Q: The target is a heavy-metal-associated domain-containing protein from Blautia sp., possibly just one domain of it, and the binder is a nanobody of 120 residues.

The target sequence is: NKTLVKVTVNVEGMMCGHCEAHVNKAIQAAFGAEDVVSSHENGTTVFSVPEKVDEAKVEEVIKEAGYEFKGITQE

The starting design is: QVQLQESGGGLVQPGGSLRLSCAASGSDIKFFVLGWYRQDPGKGRELVALINHMGFTNYAGSVKGRFTISRDNAKNTVYLEMSSLKPEDTAVYYCNARDYDSDYGYSDFWGQGTQVTVSS

In silico complex, binder last:
């Protein structure tokens, strides 16, 4: 089995657990990802998907949730 | 149920200013992500500006430095201050309120739109 792609998004503007929950729900709605983890302390959102995601779509999702996209890494 | 009503659109000359307002009723929008989108005929809606529940803002690159979004939770209202208006800002502007307090992601609520026309 091929392992899932781990996506790490750098996100600015999260300041609390509510912010983390908003970003988690936005990512889940957009990509169907389970176990999305956002950390305002680290400024990251991490999730796993079967194939690499469109980075422009991720940026759009973050912006529409009300936060700033600062970068993305996909492994 | 949240209902949104935009106001403040109109005809303005290039370089002019307008202030759009969007009043919400039916629910308190304190924790919603609020935004303004715009749409030309035959195209999809384009994000213009957003403000989240903590006051953090995002802007489309084409409007940065010219538009300012703000919210007044006590009045259940979101605003868009538009300055240095250009003909390409001509569009129907829609207010959006997004509620993430849902078990299944989020719910979007939209106003009916207000026309902004920038022309000589």
């Amino acid at each position: 089995n091929k392992t899932l792609v781990k996506v790490t998004v750098n996100v600015e503007g999260m300041m609390c657990g509510h912010c983390e929950a908003h970003v988690n729900k936005a990512i889940q709605a957009a990509f169907g990802a389970e176990d999305v983890v956002s950390s305002h302390e680290n400024g990251t959102t991490v999730f796993s998907v079967p194939e690499k995601v469109d980075e422009a779509k991720v940026e759009e999702v973050i912006k529409e949730a009300g936060y700033e996209f600062k970068g993305i890494t996909q492994e | 149920q949240v209902q949104l009503q935009e106001s403040g659109g109109g005809l303005v000359q290039p370089g002019g200013s307008l202030r759009l307002s969007c009043a919400a009723s039916g629910s308190d929008i304190k924790f919603f992500v609020l935004g303004w989108y715009r749409q030309d005929p035959g195209k999809g809606r384009e994000l213009v500006a957003l403000i989240n529940h903590m006051g953090f803002t995002n802007y489309a690159g084409s409007v940065k430095g010219r538009f300012t979004i703000s919210r007044d939770n006590a009045k259940n209202t979101v605003y868009l201050e538009m300055s240095s208006l250009k003909p390409e800002d001509t569009a129907v502007y829609y207010c959006n309120a997004r509620d993430y307090d849902s078990d299944y992601g989020y719910s979007d609520f939209w106003g009916q739109g207000t026309q902004v026309t920038v022309s000589s």

How does this design sit on the target?

A: The predictions do not settle on a reliable placement for it. All structures and binding effects discussed here are computed, and none of these binders has been made or tested. Residues are numbered sequentially along each chain, not by an antibody scheme. Each candidate is compared with the parent sequence, meaning the best design up to that point.

Q: The first candidate carries Phe31Asn, in the binder's CDR1 loop. What does that do?

A: Predicted binding stays about the same, so the change is not kept. A large aromatic ring gives way to a small polar amide, but neither version can be placed with confidence, which leaves no dependable contacts to compare.

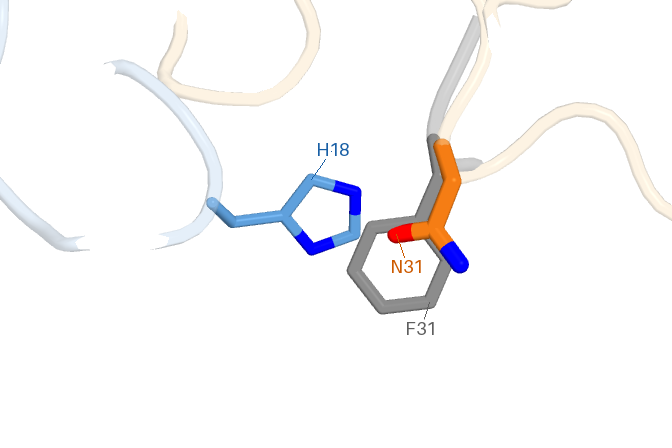
Phe31Asn is shown with target His18, with the old side chain in gray, the new one in orange and the target in blue. Only one of the repeated predictions is pictured each time, with dashes for its possible hydrogen bonds; the description keeps to bonds found in a majority of the models.

Q: What about Tyr59Glu, in CDR2?

A: It makes no real difference to the prediction, and Tyr59 stays. Trading an aromatic side chain for a negative charge is a substantial chemical shift, yet the binder's position is uncertain both before and after.

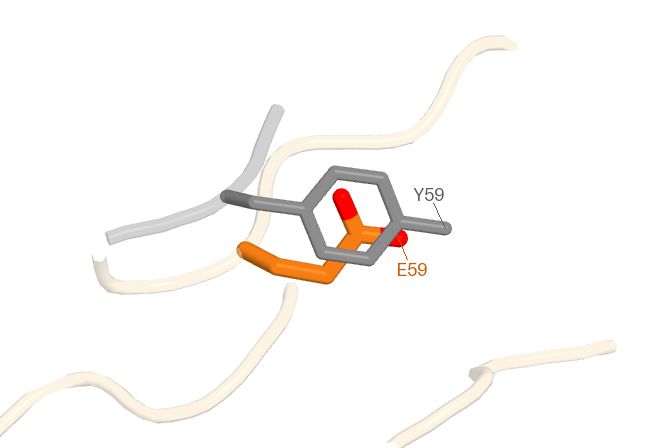
Tyr59Glu is shown with no target residue near enough to draw.

Q: How does Val33Tyr, in CDR1, fare?

A: It gives a predicted loss and is dropped. Tyrosine needs much more room than valine, so crowding is a possible cause. With no trustworthy pose for either design, contacts cannot confirm that.

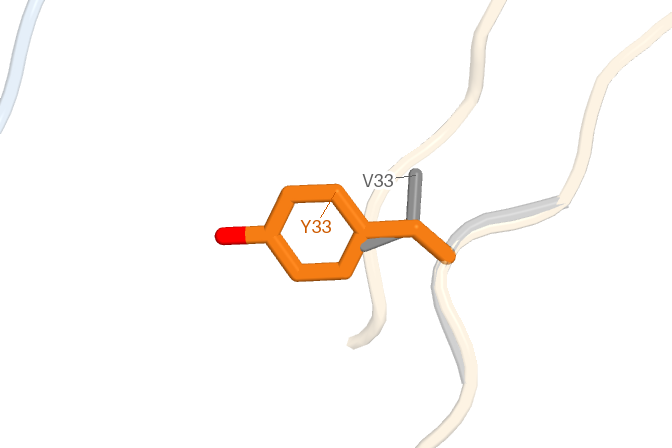
Val33Tyr is shown with the old binder laid onto the new pose and no target residue close enough to draw.

Q: What happens with His53Leu, in CDR2?

A: This is a predicted gain, and the candidate becomes the parent sequence. The histidine version has no settled placement, whereas the binder now takes up a defined pose, with Leu53 against His18, Cys19 and His22 on a target helix. The likely reason is that a compact, nonpolar side chain fits the cysteine and the histidine rings better than a polar imidazole does.

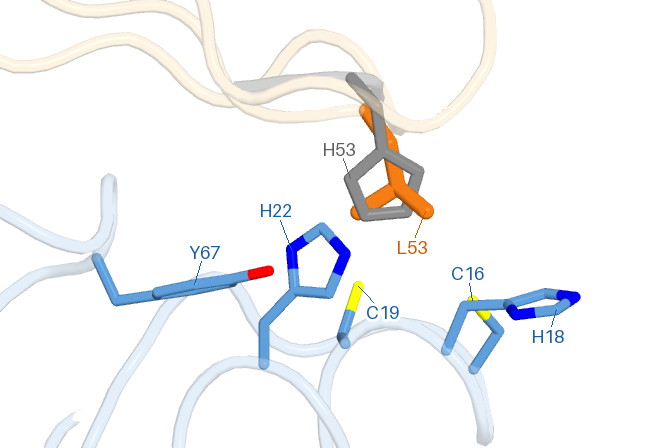
His53Leu is shown among target Cys16, His18, Cys19, His22 and Tyr67.

Q: And Asp103Glu, in CDR3?

A: The prediction is essentially level, so Asp103 remains. The aspartate only grazes target Gln28, and the glutamate does the same. Lengthening the side chain while keeping its charge seems to matter little at this edge of the interface.

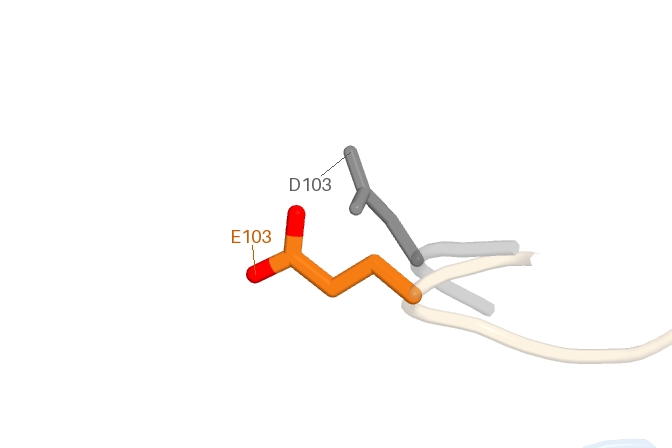
Asp103Glu is shown without target residues, as none lies close enough to draw.

Q: What does Phe56Leu do in CDR2?

A: The result is a predicted loss, and Phe56 is retained. Its ring spreads across target Glu12, Gly13, Met15, Tyr67 and Glu68, a surface of strand and loop residues, while leucine reaches only Gly13.

Neighbouring binder residues are affected too. Leu50 loses its contact with target Gly66, Asn52 its hydrogen bond to the target's Gly13 backbone, and Leu53 its contact with target Cys19. This suggests that the broad ring helps seat the whole loop in a way the smaller leucine cannot.

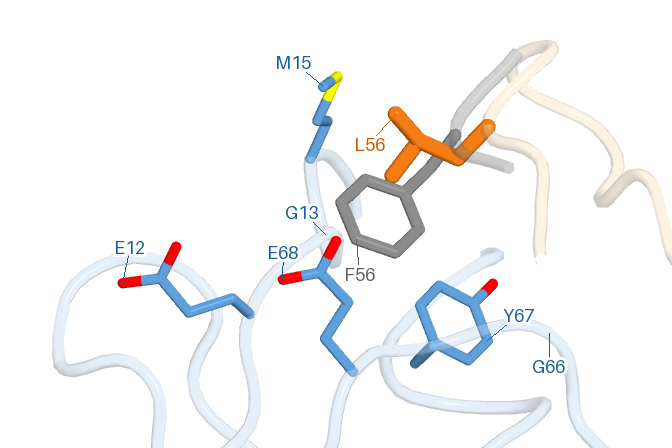
Phe56Leu is shown with target Glu12, Gly13, Met15, Gly66, Tyr67 and Glu68.

Q: How does Asp101Arg, in CDR3, turn out?

A: It brings a large predicted loss and is discarded. Asp101 makes only glancing contact with target Lys25, but with arginine there the binder no longer has a reliable pose. Replacing a negative charge with a bulky positive one near a lysine could turn attraction into repulsion. That is an inference, since so light a contact does not itself explain the size of the effect.

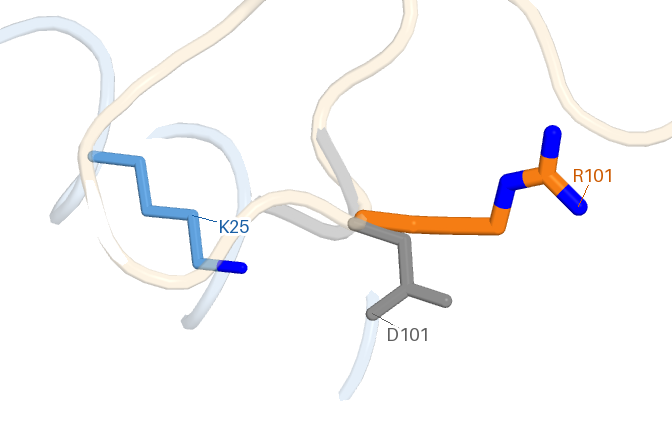
Asp101Arg is shown beside target Lys25.

Q: What comes of Val33Thr, in CDR1?

A: A predicted gain, so Thr33 joins Leu53 in the parent sequence. Valine rests against target Ala65, at the end of a helix. Threonine keeps that contact and adds a hydrogen bond to the Ala65 backbone.

The two side chains have nearly the same shape, with a hydroxyl in threonine replacing a methyl in valine. The benefit probably comes from adding a polar bond without adding bulk. That would also fit the earlier loss with tyrosine, whose hydroxyl sits on a much larger frame.

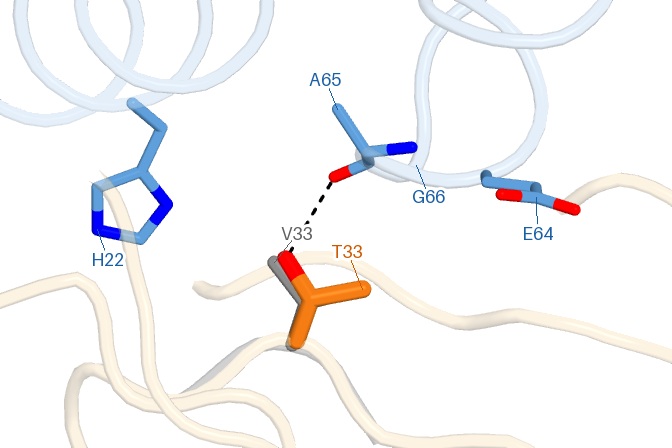
Val33Thr is shown with target His22, Glu64, Ala65 and Gly66.

Q: What is the effect of Met54Asp, in CDR2?

A: The predicted loss is large, and Met54 stays. Methionine lies against target Met15, Cys16 and Cys19, a sulfur-rich patch where a loop meets a helix. Aspartate still touches Met15 and Cys19 but gives up Cys16, and binder Phe56 also loses contact with target Met15. A charged group is costly to strip of water, and this largely nonpolar patch probably offers little in return.

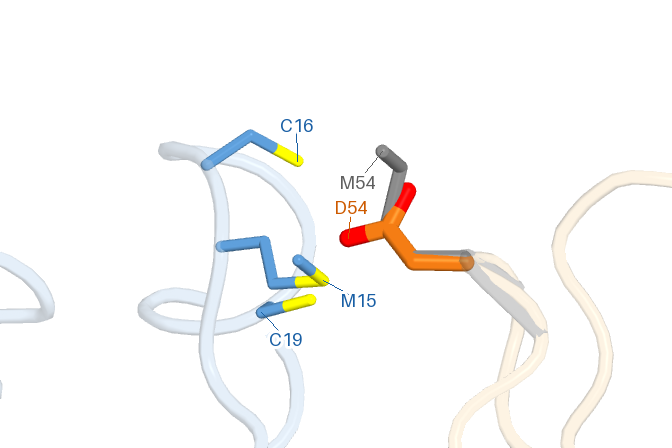
Met54Asp is shown with target Met15, Cys16 and Cys19.

Q: And Leu53Asp, one position earlier?

A: That candidate shows a large predicted loss as well and is set aside. With leucine's contacts to target His18, Cys19 and His22 taken away, the binder's placement becomes uncertain again. A short, charged side chain appears unable to stand in for the nonpolar packing on this helix.

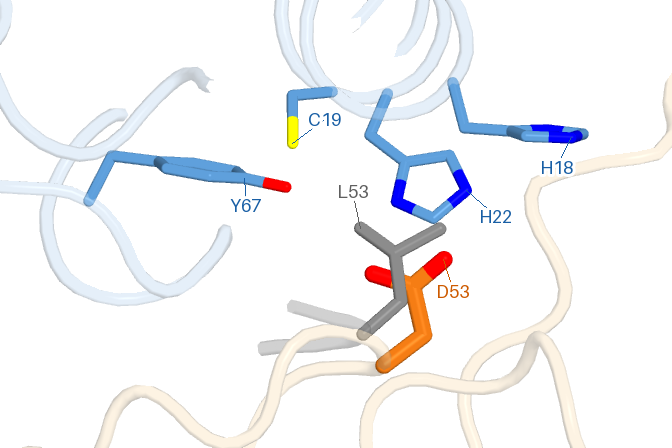
Leu53Asp is shown with target His18, Cys19, His22 and Tyr67.

Q: How does Phe56Ile, also in CDR2, compare with the parent sequence?

A: It falls far behind, a large predicted loss, so Phe56 is kept. Phenylalanine covers the target surface around Gly13 and Tyr67, while the isoleucine design has no dependable pose at all. Isoleucine is hydrophobic, but it branches close to the backbone and has no flat face. Taken with the leucine result, this suggests that hydrophobicity alone is not enough here.

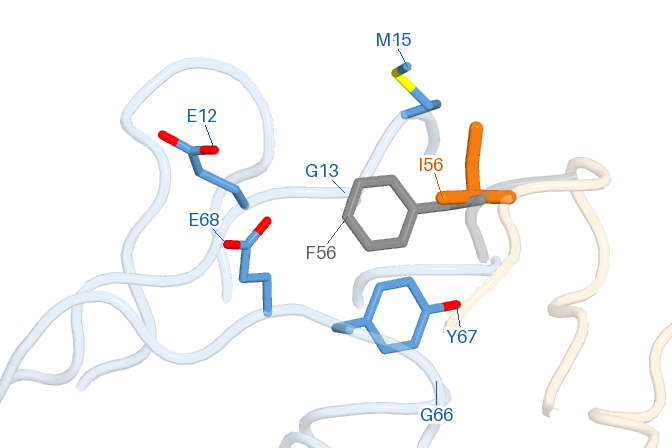
Phe56Ile is shown against target Glu12, Gly13, Met15, Gly66, Tyr67 and Glu68.

Q: What about Phe56Trp at the same position?

A: Predicted binding holds about steady, and the parent sequence is unchanged. Tryptophan keeps the contacts with target Glu12, Gly13 and Glu68, though not those with Met15 and Tyr67. Since both aromatic residues do better than both aliphatic ones, a flat ring seems to be the important feature, with no evident benefit from enlarging it.

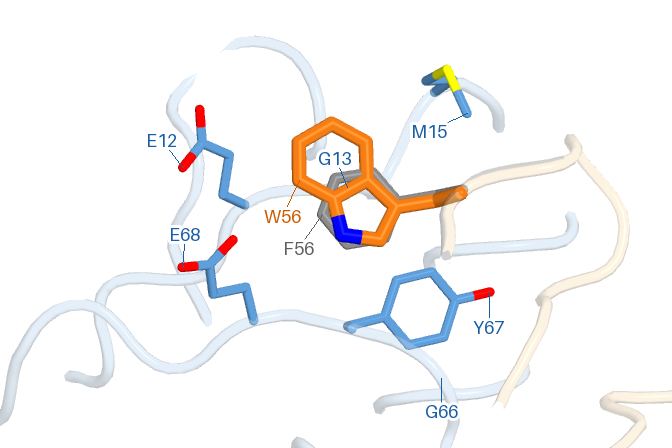
Phe56Trp is shown alongside target Glu12, Gly13, Met15, Gly66, Tyr67 and Glu68.

Q: What does Phe31Lys do in CDR1?

A: There is neither a clear gain nor a clear loss in the prediction, so Phe31 stays. Phenylalanine leans on target His18, and its backbone forms a hydrogen bond with target His22. Lysine gives up the His18 contact but preserves the backbone bond, which needs no particular side chain. The ring contact therefore seems to contribute little.

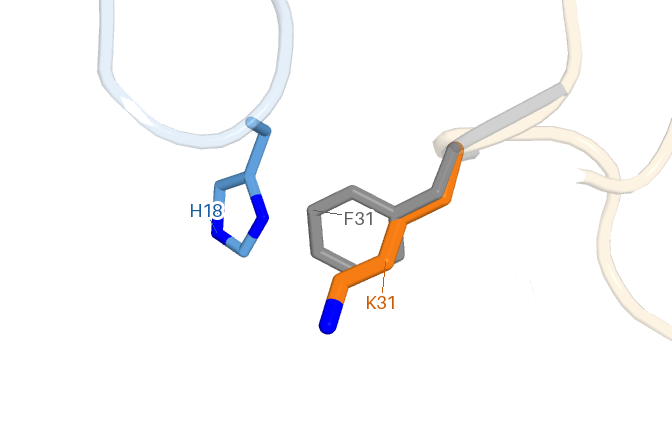
Phe31Lys is shown next to target His18.

Q: And Tyr104His, in CDR3?

A: This one is predicted to be roughly neutral and is not carried forward. Tyr104 has no consistent contact with the target in this parent sequence, and histidine merely brushes target Gln28 and Ala29. Such light contact apparently adds little.

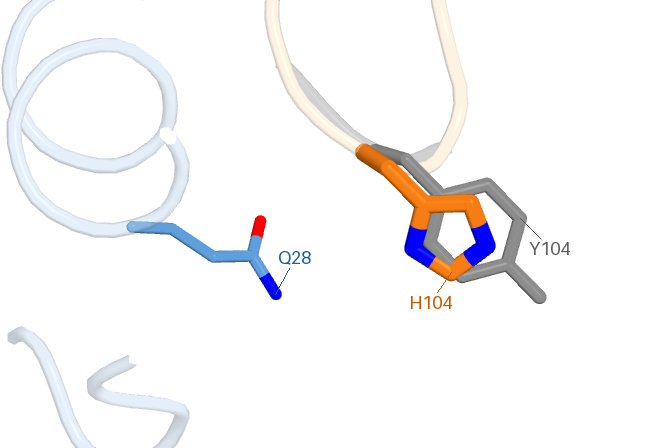
Tyr104His is shown near target Gln28.

Q: How does Met54Asn, in CDR2, do?

A: It produces a predicted loss, leaving Met54 in place. Of methionine's contacts with target Met15, Cys16 and Cys19, asparagine keeps only Met15, and binder Phe56 again loses touch with that target methionine. Asparagine is uncharged, so charge is unlikely to be the whole problem with aspartate. Both short, polar residues probably lack the reach and nonpolar surface that suit this patch.

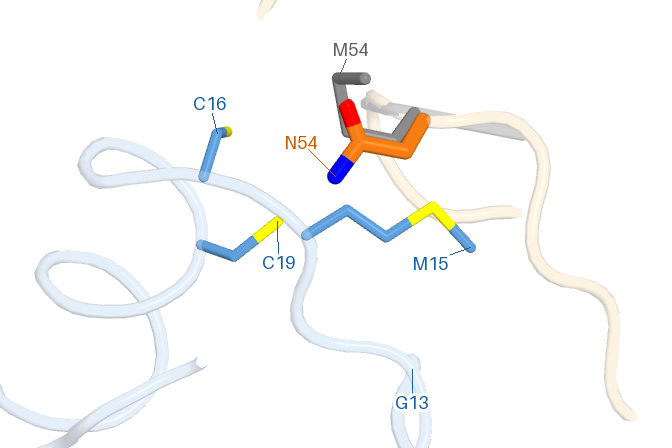
Met54Asn is shown with target Gly13, Met15, Cys16 and Cys19.

Q: What happens with Leu53Met, next to it?

A: A large loss is predicted, and Leu53 is kept. Methionine touches the same target residues as leucine, His18, Cys19 and His22, so the contacts do not explain the result. Leucine's branched shape may fit more snugly than a longer, more flexible chain. Along with the histidine and aspartate results, this points to a position sensitive to shape as well as polarity.

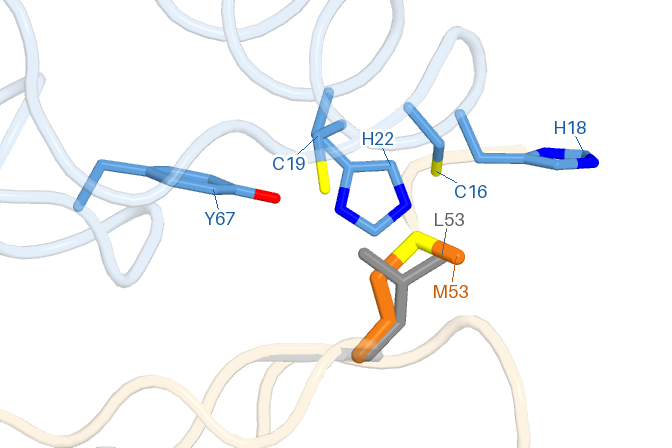
Leu53Met is shown among target Cys16, His18, Cys19, His22 and Tyr67.

Q: What is the outcome of Tyr100Phe, in CDR3?

A: It yields a large predicted gain, and Phe100 enters the parent sequence. Tyrosine sits against target His22, Lys25, Ala26 and Ala65, spanning two helices, with a hydrogen bond from its backbone to Lys25. Phenylalanine keeps all of this except the Ala26 contact.

The new interactions appear farther along the loop. Binder Tyr104 now rests against target Gln28 and forms a hydrogen bond to its backbone, while the backbone of binder Gly105 also bonds to Gln28. The change removes only a hydroxyl, so a plausible reading is that the plain ring settles more comfortably and lets the rest of CDR3 close onto the helix.

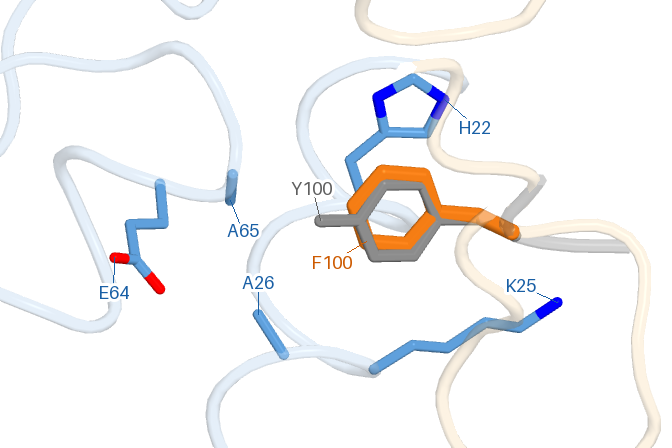
Tyr100Phe is shown with target His22, Lys25, Ala26, Glu64 and Ala65.

Q: What about Phe31Tyr, in CDR1?

A: The prediction hardly moves, and Phe31 remains. Both rings lie against target His18, and both versions have the backbone hydrogen bond to target His22. With asparagine and lysine also making little difference, this position appears tolerant.

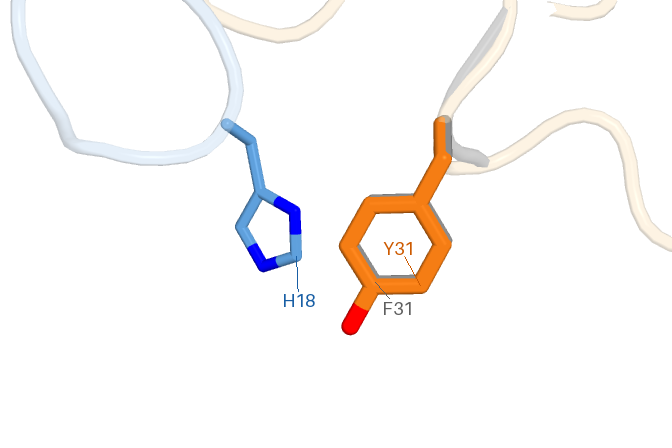
Phe31Tyr is shown beside target His18.

Q: Which design is best overall?

A: The one carrying Val33Thr/His53Leu/Tyr100Phe. It shows a large predicted gain over the starting design, and its interface is modelled with confidence.

Its sequence is: QVQLQESGGGLVQPGGSLRLSCAASGSDIKFFTLGWYRQDPGKGRELVALINLMGFTNYAGSVKGRFTISRDNAKNTVYLEMSSLKPEDTAVYYCNARDFDSDYGYSDFWGQGTQVTVSS

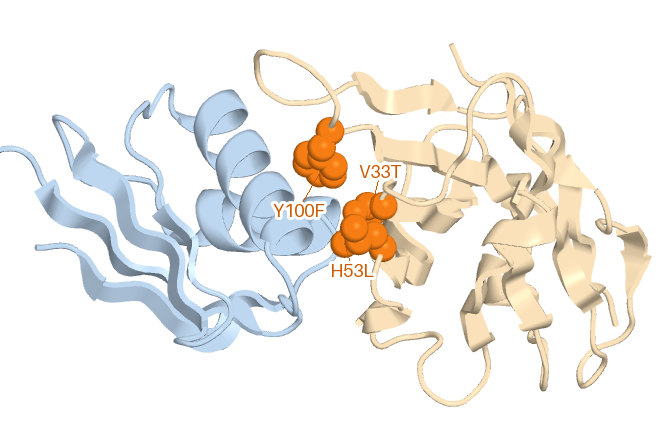
The whole final complex is shown with the target in pale blue, the binder in pale orange and the Val33Thr/His53Leu/Tyr100Phe side chains as orange spheres.

Q: What does this target want from a binder?

A: The predictions favor closely fitted nonpolar side chains, supported by hydrogen bonds to the target's backbone. In CDR2, that means leucine at 53 against target His18, Cys19 and His22, methionine at 54 on the sulfur-rich patch, and phenylalanine or tryptophan at 56 over target Glu12, Gly13 and Glu68. In CDR1, they favor the small hydroxyl-bearing threonine at 33, bonded to the backbone of target Ala65. In CDR3, they favor phenylalanine over tyrosine at 100, with binder Tyr104 and Gly105 engaging target Gln28.

Other binder residues contribute to the modelled interface, although no candidate probes them. Asn52 bonds to the backbone of target Gly13 and Gly66, and Asn58 to that of target Tyr67. Arg98 forms a salt bridge with target Glu64, which Leu50 also touches, and Tyr106 lies against target Ala26 and Ala29.

The predictions disfavor histidine, aspartate or even methionine at binder position 53, short polar residues at 54, branched aliphatic residues at 56 and arginine at 101. Tyrosine at 33 is also disfavored, though that result comes from a design with no settled pose. The changes tried at 31, 59, 103 and 104 make little predicted difference, but position 59 is sampled only before a pose emerges, and position 104 only before it makes steady contact with the target.